# Nanobody mutations against a DUF1292 protein

A tyrosine near the end of the C-terminal helix marks the site studied on this target, a DUF1292 domain-containing protein from Clostridiaceae. It belongs to a hydrophobic patch between helix and strands, bordered by charged residues. All structures and outcomes are computed rather than measured, with each effect drawn from comparing predicted interfaces.

Target sequence: METNRLISVINQKGEKVDLEFIDSIKVDGNEYVIAGPKDSNEAYAYKSMIKNGETVYLSIGEGEEFRKVLQKYNQH

Starting nanobody: QLQLVESGGGLVQAGGSLRLSCTASGSTYLMGWFRQGPGKEREFVAYIDSDGSITYYADSVKGRFTISRDNAKNTLYLQMNSLKSEDTAVYYCAANRRRGNIVFVWGKGTRVTVSS

The two are predicted to dock like this:
């Protein structure tokens, strides 16, 4: 991807933050966006969901869902 | 930056055992093992959370491999028992430094060859 865009995600505290979009992946029928702080090598996964007719990106915790996303993202 | 150094690879007969180690140059959060067999994509093997309380294994190794860590030594282990020829691969240590970060730092790998 040549151009990075900002997306608004909802972090674990329920706050909206803008992160740089990196990628999207699908795991077990759910869509996740991968995004991180600008000028950082960090990346975090957020679940794509529809709320009140709008797409929102919610944090996914650190349980089984996180582990499946982590595994899928790092398998190559 | 964080460096990961694997050791313990070698040649072993099918049915045998081998223990891999990975020493990190600094603190880590999540740690895990991946492997890449001849002509195959890199695949997940196991991972362990920061205090060792949660582990997860690929189905292909469950019951045969045990992941553990010693945080005092910044060292990750993989005990591999009942080895099969299918376990032949380069084994890579992987870790992140921050909770929730899905980008791993990778070691250079240690080669395991399981002979029939």
């Amino acid at each position: 991807m040549e151009t990075n865009r900002l997306i608004s995600v909802i972090n674990q505290k329920g706050e909206k933050v803008d992160l740089e979009f990196i990628d999207s992946i699908k795991v077990d029928g759910n869509e996740y966006v991968i995004a991180g702080p600008k000028d950082s090598n960090e990346a975090y996964a957020y679940k794509s969901m529809i709320k009140n007719g709008e797409t929102v990106y919610l944090s996914i915790g650190e349980g089984e869902e996180f582990r499946k996303v982590l595994q899928k993202y790092n398998q190559h | 930056q964080l460096q990961l150094v694997e050791s313990g690879g070698g040649l072993v007969q099918a049915g045998g055992s081998l223990r891999l180690s990975c020493t990190a140059s600094g603190s880590t959060y999540l740690m895990g093992w991946f492997r890449q067999g001849p002509g195959k994509e890199r695949e997940f093997v196991a991972y362990i959370d920061s205090d060792g309380s949660i582990t997860y294994y690929a189905d292909s190794v469950k019951g045969r491999f045990t992941i553990s860590r010693d945080n005092a030594k910044n060292t990750l282990y993989l005990q591999m028992n009942s080895l099969k020829s299918e376990d032949t691969a380069v084994y890579y240590c992987a870790a992140n430094r921050r909770r929730g970060n899905i980008v791993f730092v990778w070691g250079k790998g240690t080669r395991v060859t399981v002979s029939s």

Numbering is sequential along each chain and follows no antibody scheme. Initially, binder I102 sits against that tyrosine, target Y73, while framework residues lie along the helix. Each candidate is made from and compared with the incumbent, the best design so far.

## V103R

V103R, in the binder's CDR3 loop, is predicted to be beneficial. Valine contacts only target A43. Arginine keeps that contact, packs against target N41, and hydrogen-bonds to the N41 backbone and to Y73, suggesting that a long polar side chain suits this edge. The candidate becomes the incumbent.

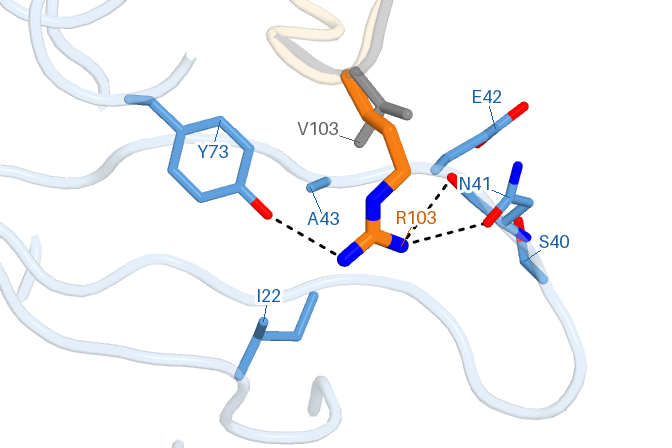
V103R beside target N41, A43 and Y73, with the old side chain gray, the new one orange and target residues blue. Throughout, dashed lines are the polar contacts of just the one model drawn; the description keeps to bonds found in a majority of the models.

## Y47K and R98T

With Y47K in the framework and R98T in CDR3, predicted binding is far weaker. In the incumbent, Y47 rests against target R67 and L70, and R98 forms a salt bridge with target E42. The candidate cannot be placed reliably, so neither mutation can be singled out.

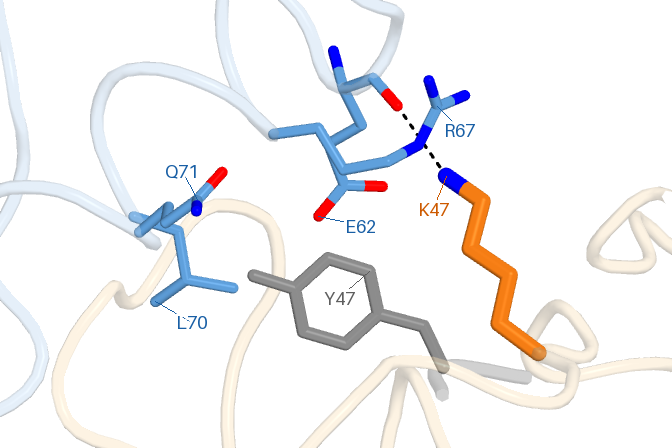
Y47K with target E62, R67, L70 and Q71.

## Y29N and I102T

Pairing Y29N in CDR1 with I102T is predicted to diminish binding. N29 gains a hydrogen bond to target E62. T102 retains its backbone hydrogen bonds but loses packing against target I34, F66 and L70. Polarity in this hydrophobic patch is a plausible cost, although the mutations are not separated.

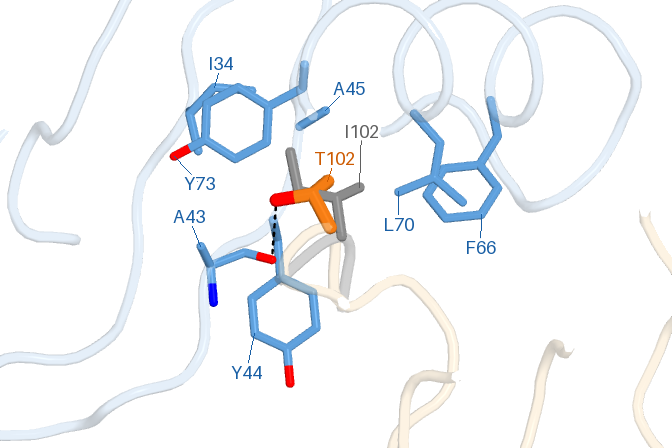
I102T among target I34, A43, F66, L70 and Y73.

## I102Y

I102Y is predicted to be strongly deleterious. Tyrosine reaches target A45 and V69 but gives up I34 and the backbone hydrogen bond to N74. Binder R103 also loses its bond to target N41. The ring may be too large to fit without disturbing its neighbours.

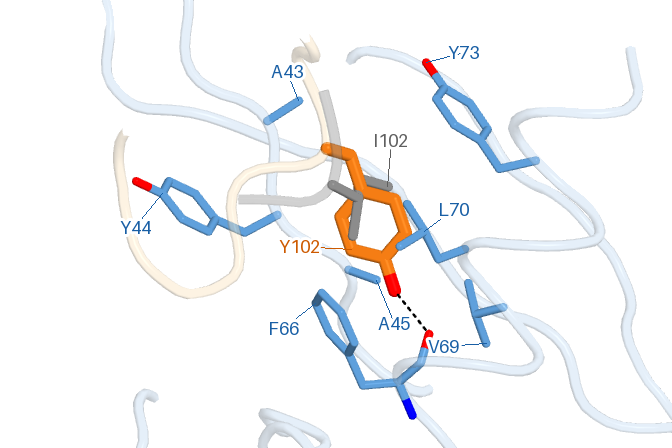
I102Y among target A45, F66, V69 and Y73.

## I102V

I102V is predicted to be neutral. Valine loses target I34 but preserves the backbone bonds and the packing against A43, F66, L70 and Y73, so a smaller aliphatic group apparently suffices. The incumbent keeps isoleucine.

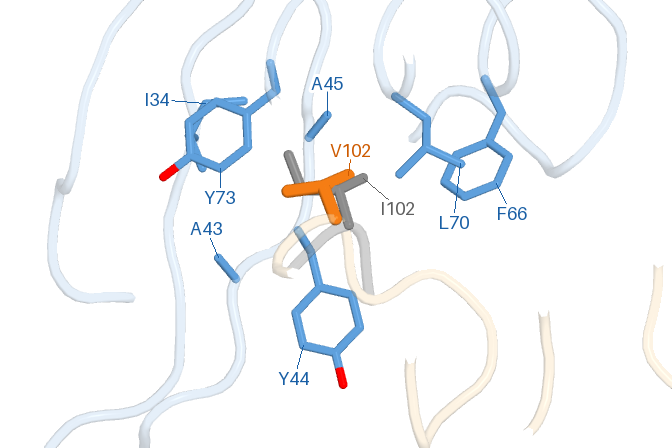
I102V among target I34, F66, L70 and Y73.

## S53D and N101F

The modelled interaction gets much weaker with S53D in CDR2 and N101F in CDR3. S53 has no stable contact, whereas N101 lies against target E42 and Y44 and hydrogen-bonds to the A43 backbone. A phenylalanine side chain cannot form that bond, but without a dependable structure the cause remains open.

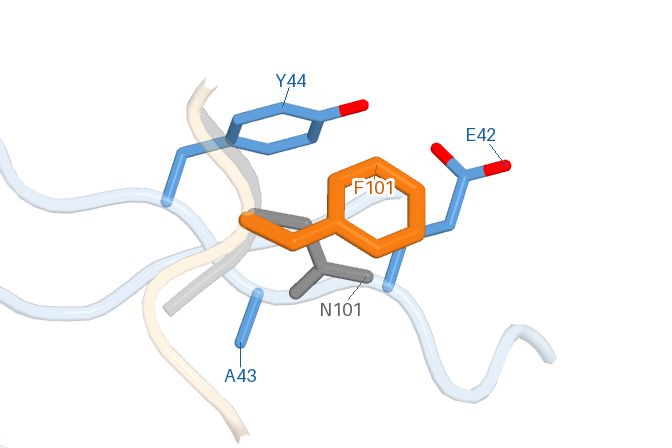
N101F with target E42, A43 and Y44.

## Y47R

Y47R is predicted to be damaging. Tyrosine packs against target R67 and L70; arginine loses L70 and brings its positive charge close to R67. Repulsion may compound the loss of the aromatic ring.

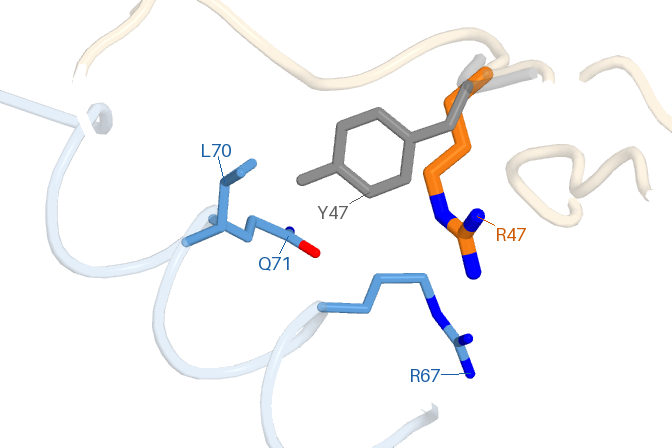
Y47R beside target R67, L70 and Q71.

## R103Y

Predicted binding is weaker with R103Y. Tyrosine contacts target N41, E42, A43 and Y73 but makes neither of arginine's hydrogen bonds. As with the original valine, packing alone seems less useful here.

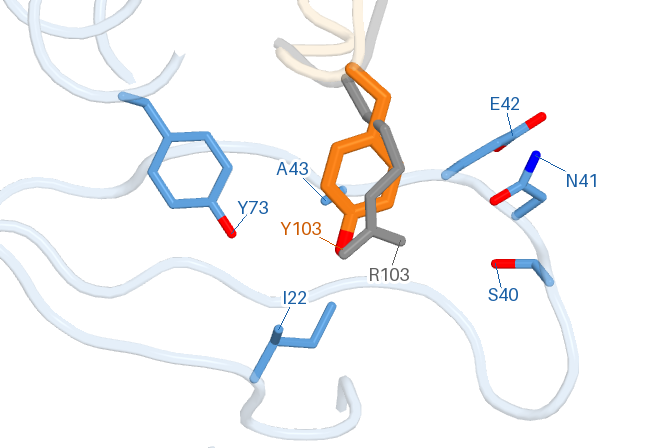
R103Y beside target N41, E42, A43 and Y73.

## L30V

L30V, in CDR1, is predicted to be tolerated, with no clear gain. Valine maintains leucine's contact with target F66 and adds one with E62. The incumbent still carries only V103R.

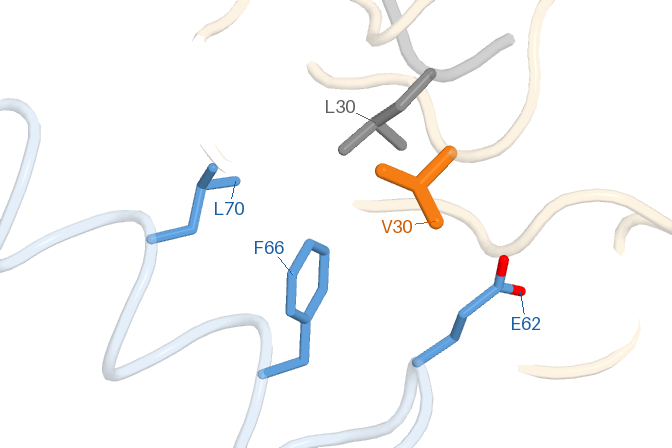
L30V near target E62, F66 and L70.

## L30A

L30A is predicted to boost binding. Leucine packs against target F66, whereas alanine only grazes F66 and L70. Meanwhile, binder F104 gains a backbone hydrogen bond to target N74. Removing more bulk than valine does may let CDR3 settle against the helix. L30A is carried forward.

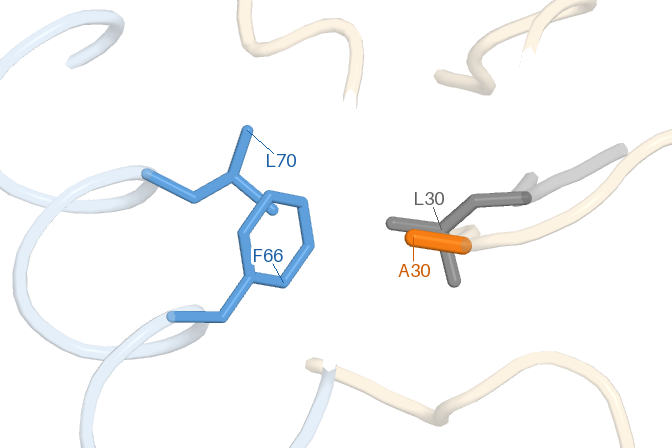
L30A near target F66 and L70.

## R99N and R103S

Together, the CDR3 mutations R99N and R103S are predicted to be deleterious. N99 replaces a salt bridge to target E62 with a hydrogen bond. S103 loses the bond to target N41 and scarcely reaches A43 and Y73. Either shorter, uncharged side chain could contribute on this acidic target.

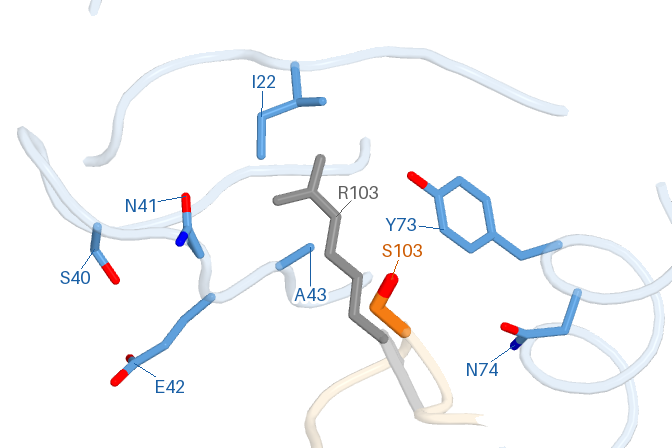
R103S near target N41, A43, Y73 and N74.

## S50Y and Y56L

With S50Y and Y56L, in and beside CDR2, the modelled interaction gets much stronger. Position 50 makes no persistent target contact before or after. L56 keeps tyrosine's contact with target R67 and adds G63.

The interface also rearranges. Binder Y47 leaves target R67, and binder F104 loses its backbone bond to target N74. In the binder's framework, E41 now meets target Q75, while R42 forms backbone-mediated hydrogen bonds with target Q71 and N74. This repositioning may explain the gain, though neither mutation is tested alone. Both join the incumbent.

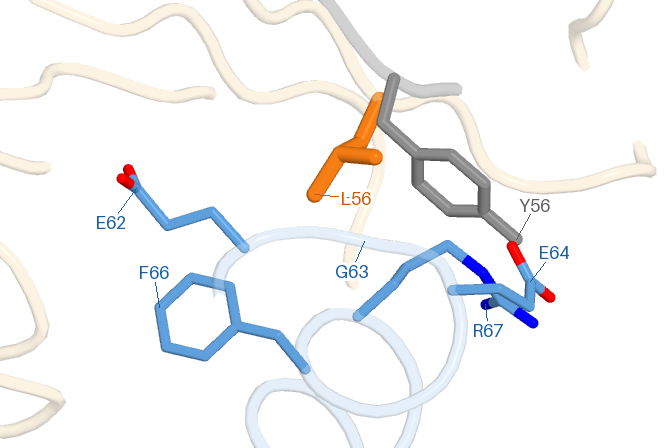
Y56L near target G63 and R67, with the old binder laid onto the new pose.

## N101S

N101S is predicted to be severely damaging. Serine preserves asparagine's contacts with target E42, A43 and Y44 and adds a hydrogen bond to E42. However, binder R98 loses its salt bridge to that glutamate. This may contribute, but the contacts do not readily explain so large an effect.

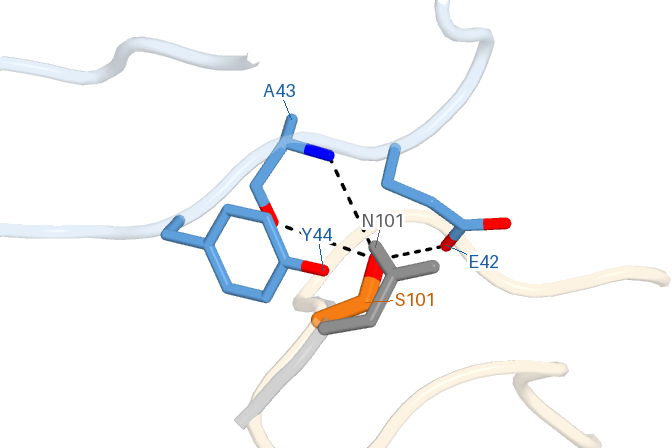
N101S beside target E42, A43 and Y44.

## Y47G

Y47G is predicted to diminish binding sharply. In this incumbent, Y47 hydrogen-bonds to target E62 and packs against E62, F66 and L70. Glycine merely brushes target R67, and binder E41 and R42 lose contacts near the target's C-terminus. The ring probably helps hold the framework in place.

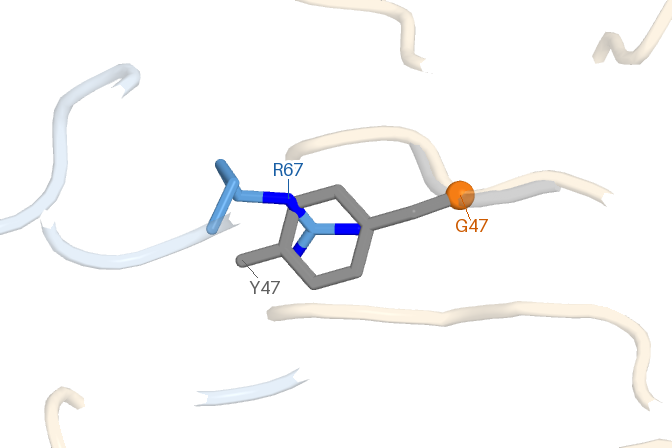
Y47G near target R67, with the old binder superimposed on the new pose.

## Y47I

Predicted binding is far weaker with Y47I. Isoleucine contacts target R67, L70 and Q71 but abandons E62 and F66, while binder R42 loses its bonds to target Q71 and N74. Hydrophobicity alone appears not to replace tyrosine's reach and hydroxyl group.

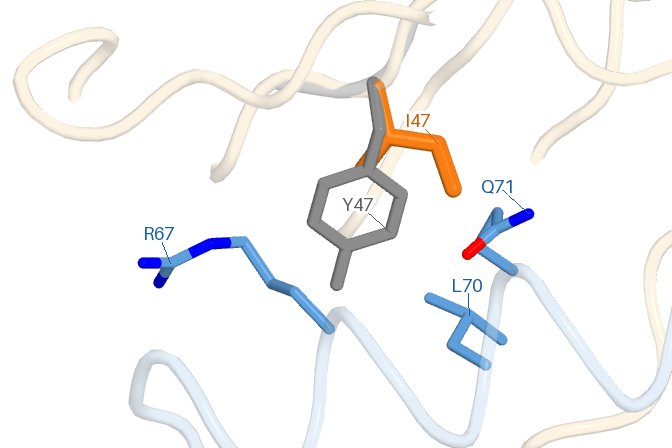
Y47I near target R67, L70 and Q71, with the old binder overlaid on the new pose.

## L56W and F104L

The combination of L56W and F104L is predicted to be highly deleterious. W56 trades target G63 for E64 and a hydrogen bond to Q71. L104, in CDR3, keeps phenylalanine's partners, target L70 and N74. Binder E41 and R42 lose contacts, suggesting a displacement that either mutation could cause.

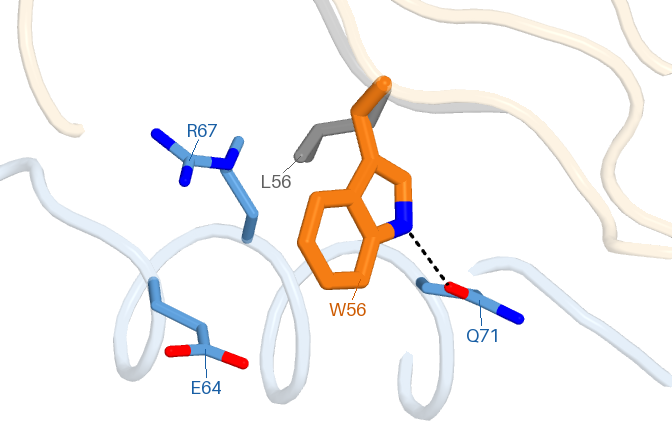
L56W near target E64, R67 and Q71, with the old binder laid onto the new pose.

## I54H

The modelled interaction gets much weaker with I54H, in CDR2. Isoleucine leans on target E62, whereas histidine finds no lasting partner. Binder E41 and R42 also lose contacts, so this small aliphatic contact may support the wider arrangement.

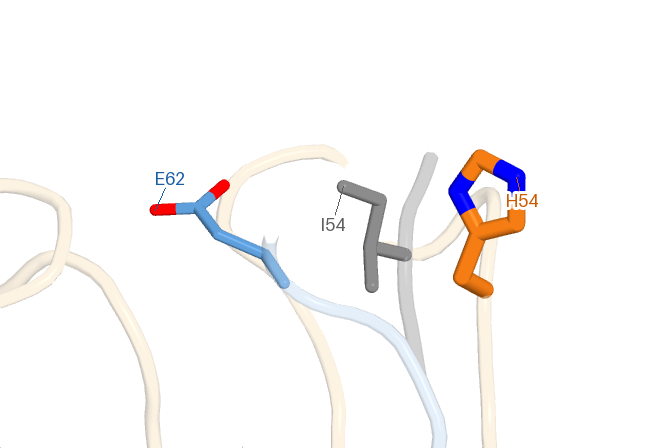
I54H near target E62.

## I102V on the current incumbent

In this background, I102V is predicted to be neutral. Valine retains the backbone bonds but loses target I34 and F66, and binder R103 loses its hydrogen bond to target Y73. The remaining packing against target A43, L70 and Y73 seems sufficient. Isoleucine stays.

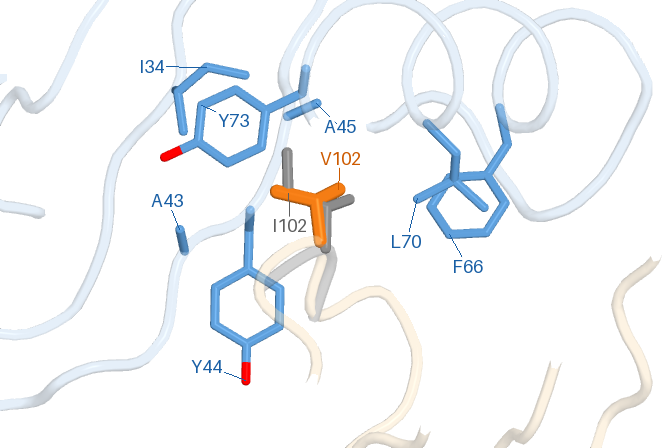
I102V among target A43, F66, L70 and Y73.

## D49N

D49N, at the start of CDR2, is predicted to be tolerated without benefit. Both side chains only skim target E62, so removing the charge appears to matter little, although binder Y29 gains contact with that glutamate. The mutation is not retained.

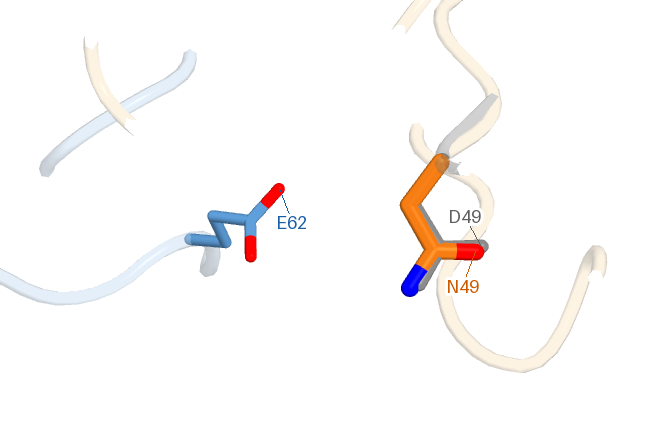
D49N near target E62.

## L30A, S50Y, Y56L and V103R combined

The best design overall carries these four mutations. Its interface is modelled with confidence, and its predicted binding is far stronger than that of the starting nanobody.

Final sequence: QLQLVESGGGLVQAGGSLRLSCTASGSTYAMGWFRQGPGKEREFVAYIDYDGSITLYADSVKGRFTISRDNAKNTLYLQMNSLKSEDTAVYYCAANRRRGNIRFVWGKGTRVTVSS

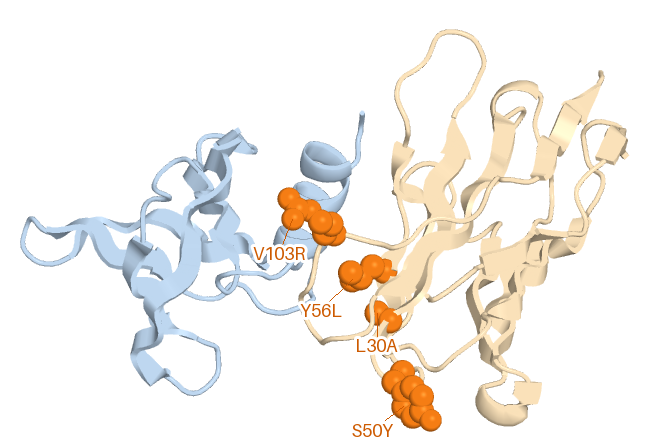
The final complex, with the target pale blue, the binder pale orange and side chains that differ from the start as orange spheres.

## What the target asks of a binder

The predictions favor a CDR3 that places a modest aliphatic residue, isoleucine or valine, at position 102, against target A43, L70 and Y73. Around it they favor specific polar contacts: binder N101 to the target A43 backbone, and R103 to the target N41 backbone. Binder R98 and R99 supply salt bridges to target E42 and E62, though neither is mutated alone.

Elsewhere on the binder, the predictions favor tyrosine at 47, isoleucine at 54, alanine at 30, and Y50 with L56 as a pair. This arrangement lets binder E41 and R42 engage the target's C-terminal end, and several of the largest predicted losses coincide with disruption there.

They disfavor a bulky aromatic at binder position 102, serine at 101, tyrosine at 103, histidine at 54 and every tested replacement of Y47. New local contacts are an unreliable guide, because a side chain can gain partners while the rest of the interface loses them.